The target was the ribosomal silencing factor RsfS from Bacillota, and the binder was a nanobody (VHH) of 115 residues. The site lay across a set of target strands and the helices and loops beside them, and consisted of aromatic and aliphatic side chains with acidic residues nearby.

Target sequence: MSERPLSEDKDSRELATEIAGVLVEGKAKDVTVLDVKGITLISDYFVIASGRSSTQVKALARRVLENIDTSRKVHVEGEDLGVWVLLDYGDVIVHVFRDTERAFYGLERLWGDAEKIEVRQPETN

Starting binder sequence: QLQLVESGGGLVQAGGSMRLSCAASRNIRYSIVGWHRQAPGKQRELVAKIFIGATDYADSVKGRFTISRDNTKNTVYLQMNSLKVEDTAVYYCAAFSRSDGRDYWGQGTQVTVSS

Residues are numbered sequentially along each chain, without an antibody numbering scheme. All structures and effects described here were computed predictions, and none was checked by experiment.

In the starting design, binder Y30 in CDR1 lay against the target strands at H75, E77, L86 and D88. Binder I32, F51, F96 and R98 gathered around target W84, while CDR2 also met the helical residues L107, L110 and W111. Each mutant was made from the best design so far and compared with it.

The first mutant carried Y30N. The binder's tyrosine had rested on target H75, E77, L86 and D88 and formed a hydrogen bond with D88. Bearing this substitution, the binder was predicted to bind the target far less strongly, and the starting design was kept. The mutant could not be placed on the target with confidence, so its contacts were unknown. Asparagine can form hydrogen bonds, but it was probably too short to cover the same surface.

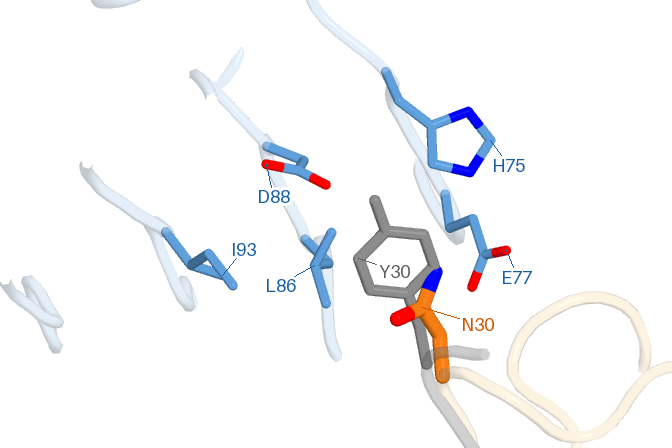
Y30N near target H75, E77, L86 and D88, with the old side chain in gray, the new one in orange and target residues in blue. The close-ups each come from a single predicted structure, whose polar contacts are dashed; only those that persist from model to model count as bonds in the text.

Y30G removed the same side chain altogether, including the ring that lay on the target strands and the hydroxyl that reached D88. The mutation was a large predicted loss for binding and was dropped. Again no reliable binding arrangement emerged. Glycine offers nothing to replace the ring and may also have loosened CDR1.

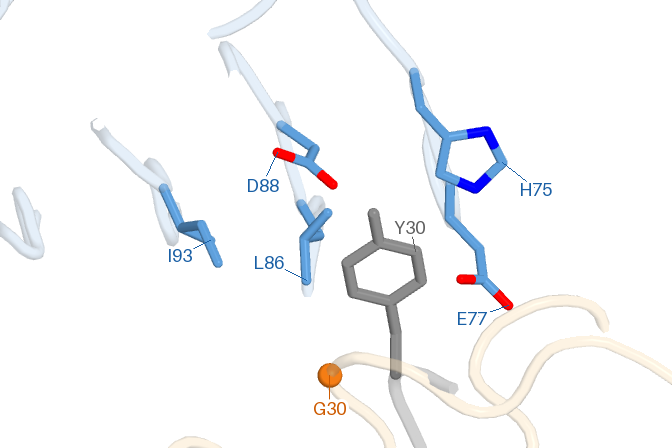
Y30G, shown with target H75, E77, L86, D88 and I93.

The next mutant combined S99R and D100K in CDR3, where both original residues only grazed target L81. The pair was predicted to be roughly neutral for binding and was not retained. The new side chains likewise just brushed L81, and binder R98 lost its contact with target G78. The added positive charge apparently found no acidic partner from these positions.

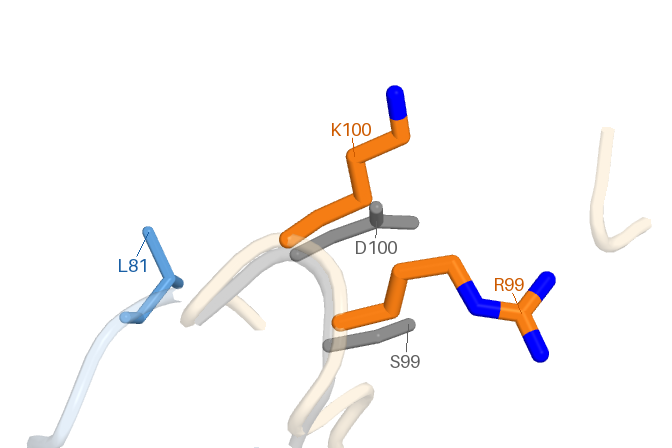
S99R and D100K beside target L81.

K49L changed a CDR2 lysine that leaned on target L110. In the prediction it had essentially no effect on binding, so K49 stayed. Leucine touched L110 as well, which suggested that the hydrocarbon part of the lysine already supplied what this contact could use.

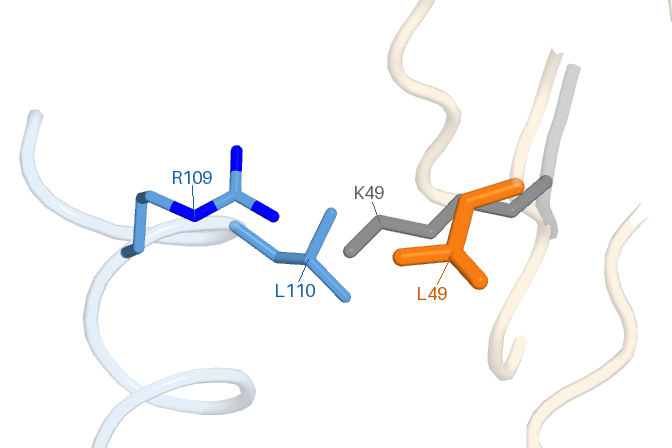
K49L with target R109 and L110.

I52L altered a CDR2 residue that sat against target I42 and I93 and made a backbone hydrogen bond to T40. The result was a better predicted binder, which became the best design so far. Leucine kept the T40 bond and the I93 contact and now reached F46 and W111. Contact with I42 was absent here, although it appeared in later models. Leucine is the same size as isoleucine but branches farther from the backbone, which probably brought its methyl groups closer to the target's aromatic rings.

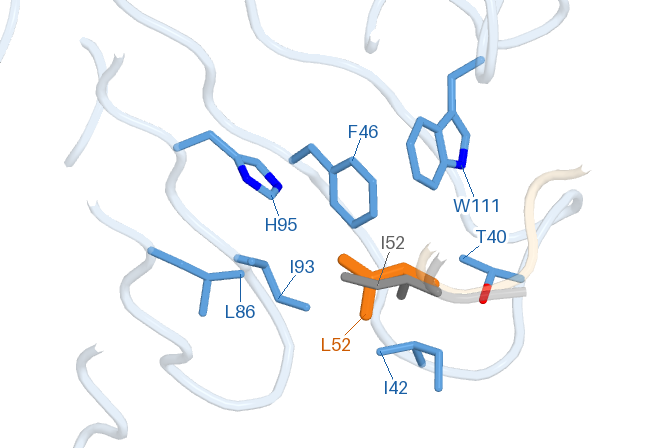
I52L among target T40, I42, F46, I93 and W111.

A54K replaced a small CDR2 side chain that touched target L110 and W111. Tighter binding was computed for this mutant, and A54K was carried forward with I52L. Lysine preserved both contacts and added a salt bridge to D113 in a target loop. It probably suited the spot because its long carbon chain could lie along nonpolar residues while its amino group reached the acid.

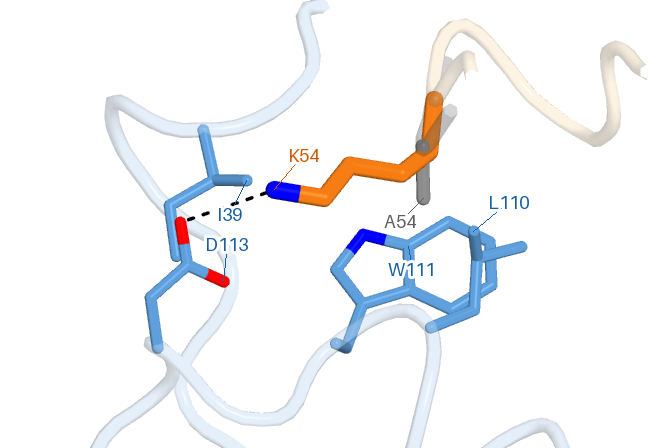
A54K with target I39, L110, W111 and D113.

Y30S returned to the binder tyrosine that covered target H75, E77 and L86 and bonded to D88. With this substitution, the binder was expected to bind less strongly than the best design so far, and tyrosine was retained. Serine made only glancing contact with E77. Elsewhere, binder K49 gained contact with target L110 and a hydrogen bond to the Y105 backbone, binder D56 formed a salt bridge with target R109, and binder L52 lost target I93. The new contacts apparently did not make up for the missing ring.

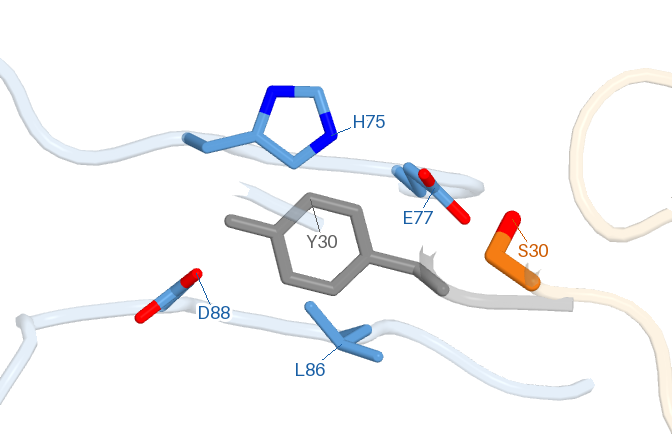
Y30S facing target H75, E77, L86 and D88.

F96I exchanged a CDR3 phenylalanine that nestled against target W84 and Y105. It was modelled as a large loss for binding and was set aside. Isoleucine still touched Y105 but no longer met W84. A broad, flat ring seemed necessary to span these aromatic residues, which a shorter branched side chain could not do.

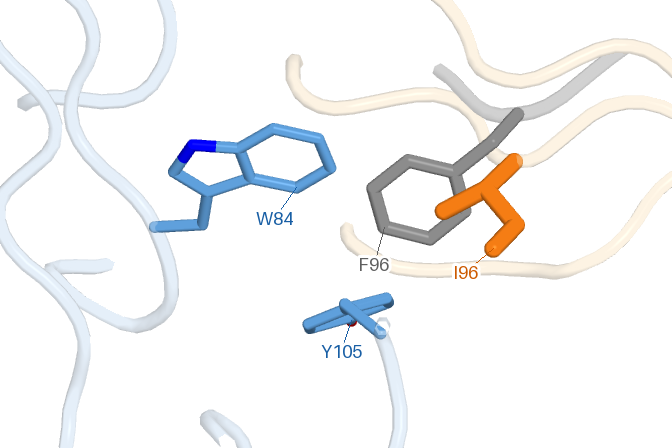
F96I next to target W84 and Y105.

R98S and D100R were made together in CDR3. Binder R98 had lain along target E77, W84 and L86 and formed a salt bridge with E77, whereas D100 scarcely reached L81. The mutant was predicted to be a much worse binder and was not kept. S98 touched W84 and hydrogen-bonded to E77, but the salt bridge and the L86 contact were gone, and R100 remained peripheral. Binder S99 gained contact with E77, while binder L52 lost target I93. Shortening residue 98 was the likelier cause, though the two mutations were not separated.

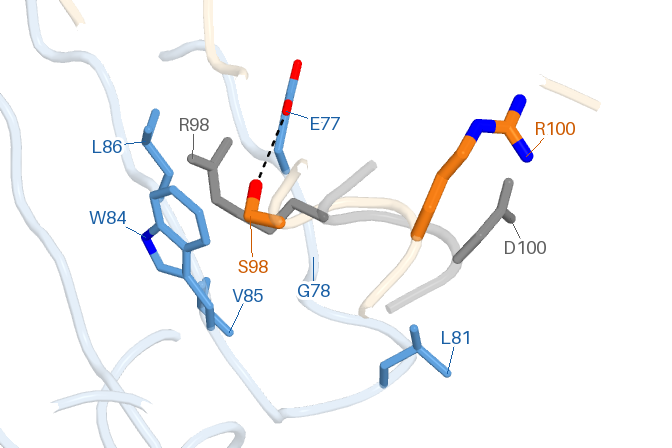
R98S and D100R with target E77, L81, W84 and L86.

L52W and K54R enlarged two CDR2 residues. Binder L52 had contacted target I42, F46, I93 and W111, and K54 had touched L110 and W111 while pairing with D113. Together the mutations greatly weakened predicted binding, and neither was adopted. W52 kept the backbone bond to T40 but traded W111 for L86 and H95. R54 retained the lysine's contacts and added a hydrogen bond to the L110 backbone. The tryptophan may have been too bulky, but the contacts alone did not explain the loss or assign it to either mutation.

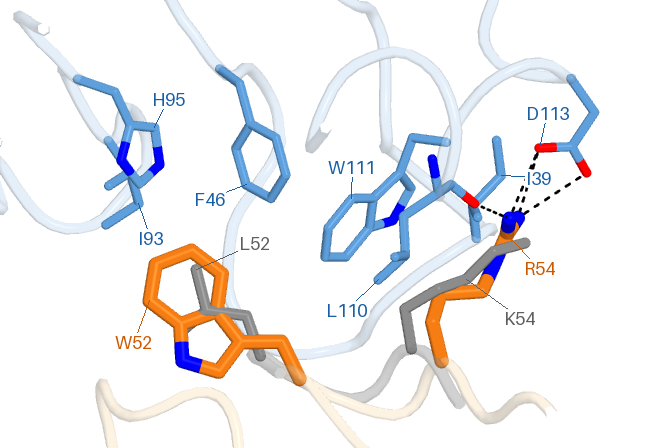
L52W and K54R among target F46, I93, H95, L110, W111 and D113.

R98Y put an aromatic ring in place of the arginine that spanned target E77, W84 and L86. The prediction was a far worse binder, so the best design so far stood. The nanobody was modelled in a different position, with Y98 against target G21 and E25, a hydrogen bond to E25 and a backbone hydrogen bond to T17. This shift suggested that the rigid ring fitted poorly at the original site.

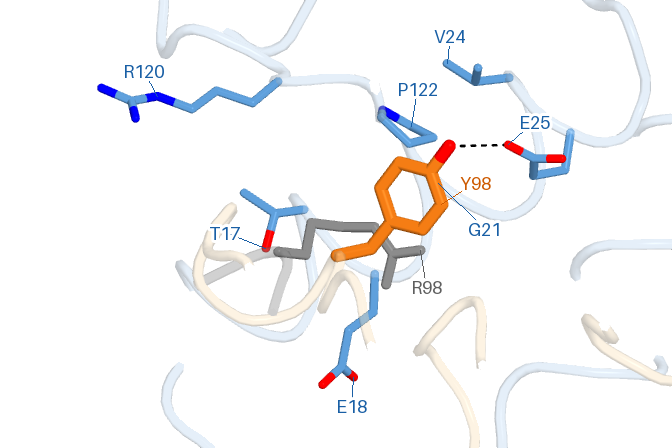
R98Y near target T17, G21 and E25, with the old binder laid onto the new pose.

K54V and R98P replaced two basic binder residues, the lysine paired with target D113 and the arginine paired with E77. Computed binding was about unchanged, and the mutant was not carried forward. Both salt bridges disappeared, but V54 touched target I39 and T40 as well as L110 and W111, and P98 still met E77, W84 and L86. Binder I32 and K49 also gained contacts with target L107 and L110, respectively. Nonpolar packing apparently could stand in for the charge pairs, although one mutation might have masked the effect of the other.

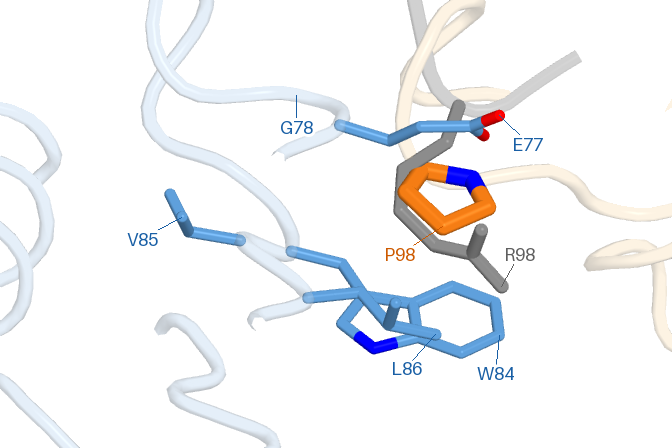
R98P with target E77, G78, W84 and L86.

Another mutant joined I32V in CDR1 to R98I in CDR3. In the best design so far, I32 touched target W84 and Y105, and R98 lay on W84 and L86 while pairing with E77. Bearing both substitutions, the binder was predicted to bind more strongly, and both were carried forward. V32 kept only W84, while I98 kept E77, W84 and L86 without the salt bridge. Binder S99 now hydrogen-bonded to target E77 and the G78 backbone, and binder K54 reached target I39. A compact hydrophobic residue at 98 may have let CDR3 settle closer, but neither mutation was tested alone.

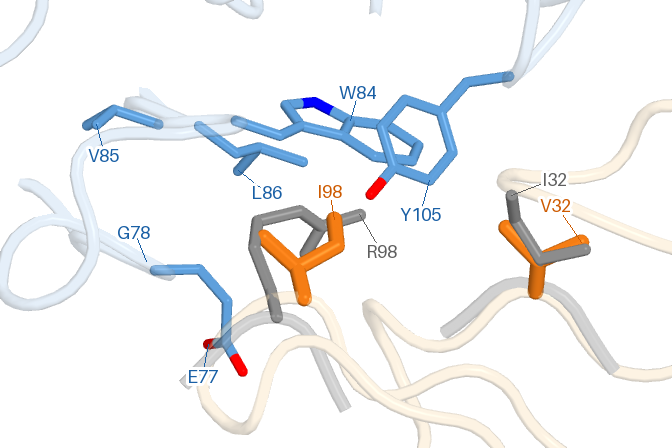
R98I and I32V with target E77, G78, W84, L86 and Y105.

I98V trimmed one carbon from the isoleucine that contacted target E77, W84 and L86. This was a large loss for predicted binding, and I98 remained. Valine still touched E77 and W84 but fell short of L86, and binder S99 lost its hydrogen bond to the G78 backbone. Reaching L86 therefore seemed important: arginine, proline and isoleucine all did so, whereas serine, tyrosine and valine did not.

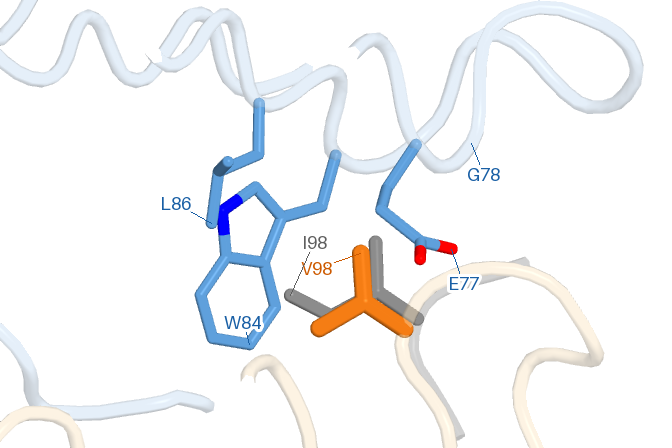
I98V beside target E77, G78, W84 and L86.

F96I was then made in the design carrying V32 and I98, where the phenylalanine still bridged target W84 and Y105. The mutant was expected to be a much worse binder and was discarded. This time isoleucine held no consistent contact with the target. Binder S99 also lost its hydrogen bonds to E77 and G78, and binder K54 lost I39, suggesting that the ring helped to seat the wider interface.

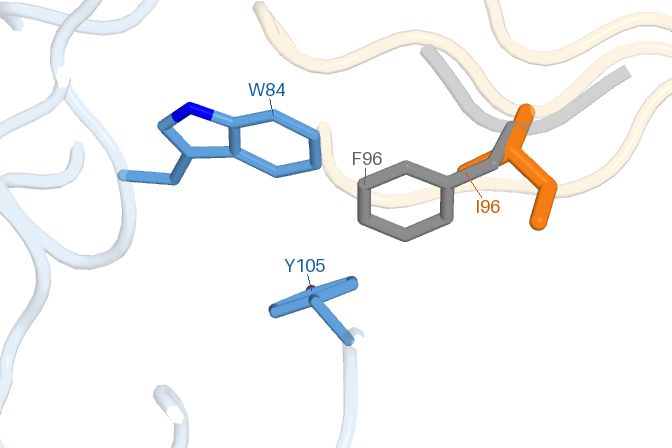
F96I, shown against target W84 and Y105.

Y30W placed a larger aromatic residue where tyrosine had covered target H75, E77 and L86 and hydrogen-bonded to D88. It sharply weakened modelled binding, and Y30 was kept. Tryptophan touched the same residues but bonded to H75 instead of D88. In CDR2, binder F51, L52 and K54 lost their contacts with target L110, I93 and I39, respectively. The bigger ring probably shifted the binder enough to loosen packing elsewhere.

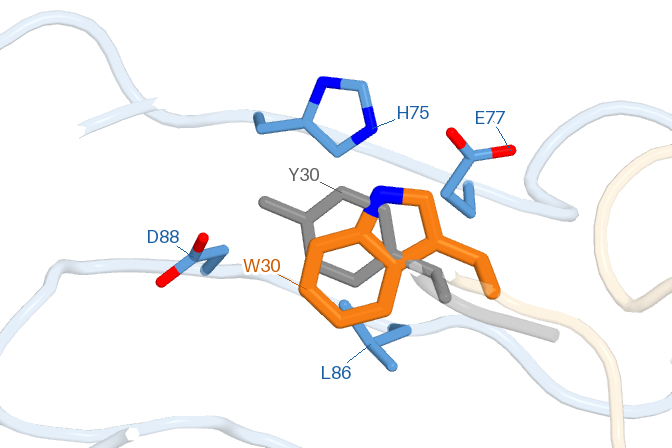
Y30W with target H75, E77, L86 and D88.

The best design overall carried I32V, I52L, A54K and R98I. It was predicted to bind far better than the starting design, and its interface was modelled with confidence.

Final binder sequence: QLQLVESGGGLVQAGGSMRLSCAASRNIRYSVVGWHRQAPGKQRELVAKIFLGKTDYADSVKGRFTISRDNTKNTVYLQMNSLKVEDTAVYYCAAFSISDGRDYWGQGTQVTVSS

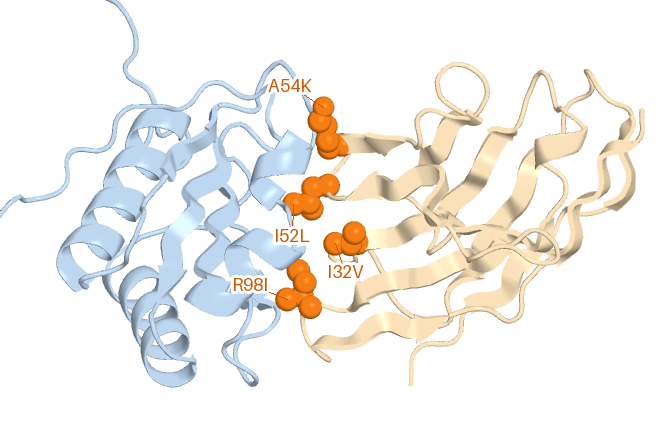
The whole final complex, with the target in pale blue, the binder in pale orange and the side chains that differ from the start as orange spheres.

Taken together, the predictions favored a binder with two aromatic anchors and closely fitted hydrophobic side chains around them. Position 30 was best as tyrosine, lying on the target strands and hydrogen-bonding to D88, and position 96 as phenylalanine, spanning target W84 and Y105. Binder V32 and F51 also contacted W84, although position 32 was never varied alone and F51 was never varied at all.

In CDR2, the models preferred leucine at 52, reaching target F46 and W111, and lysine over alanine at 54, lying along L110 and W111 toward D113. At 98 they favored a side chain that reached target L86, with no need for a positive charge. Isoleucine filled that role in the best design, with binder S99 hydrogen-bonding to target E77 and G78. Leucine at 49 and basic residues at 99 and 100 brought no predicted benefit. The predictions argued against small residues or tryptophan at 30, isoleucine at 96, valine or tyrosine at 98, and the combinations of R98S with D100R and L52W with K54R.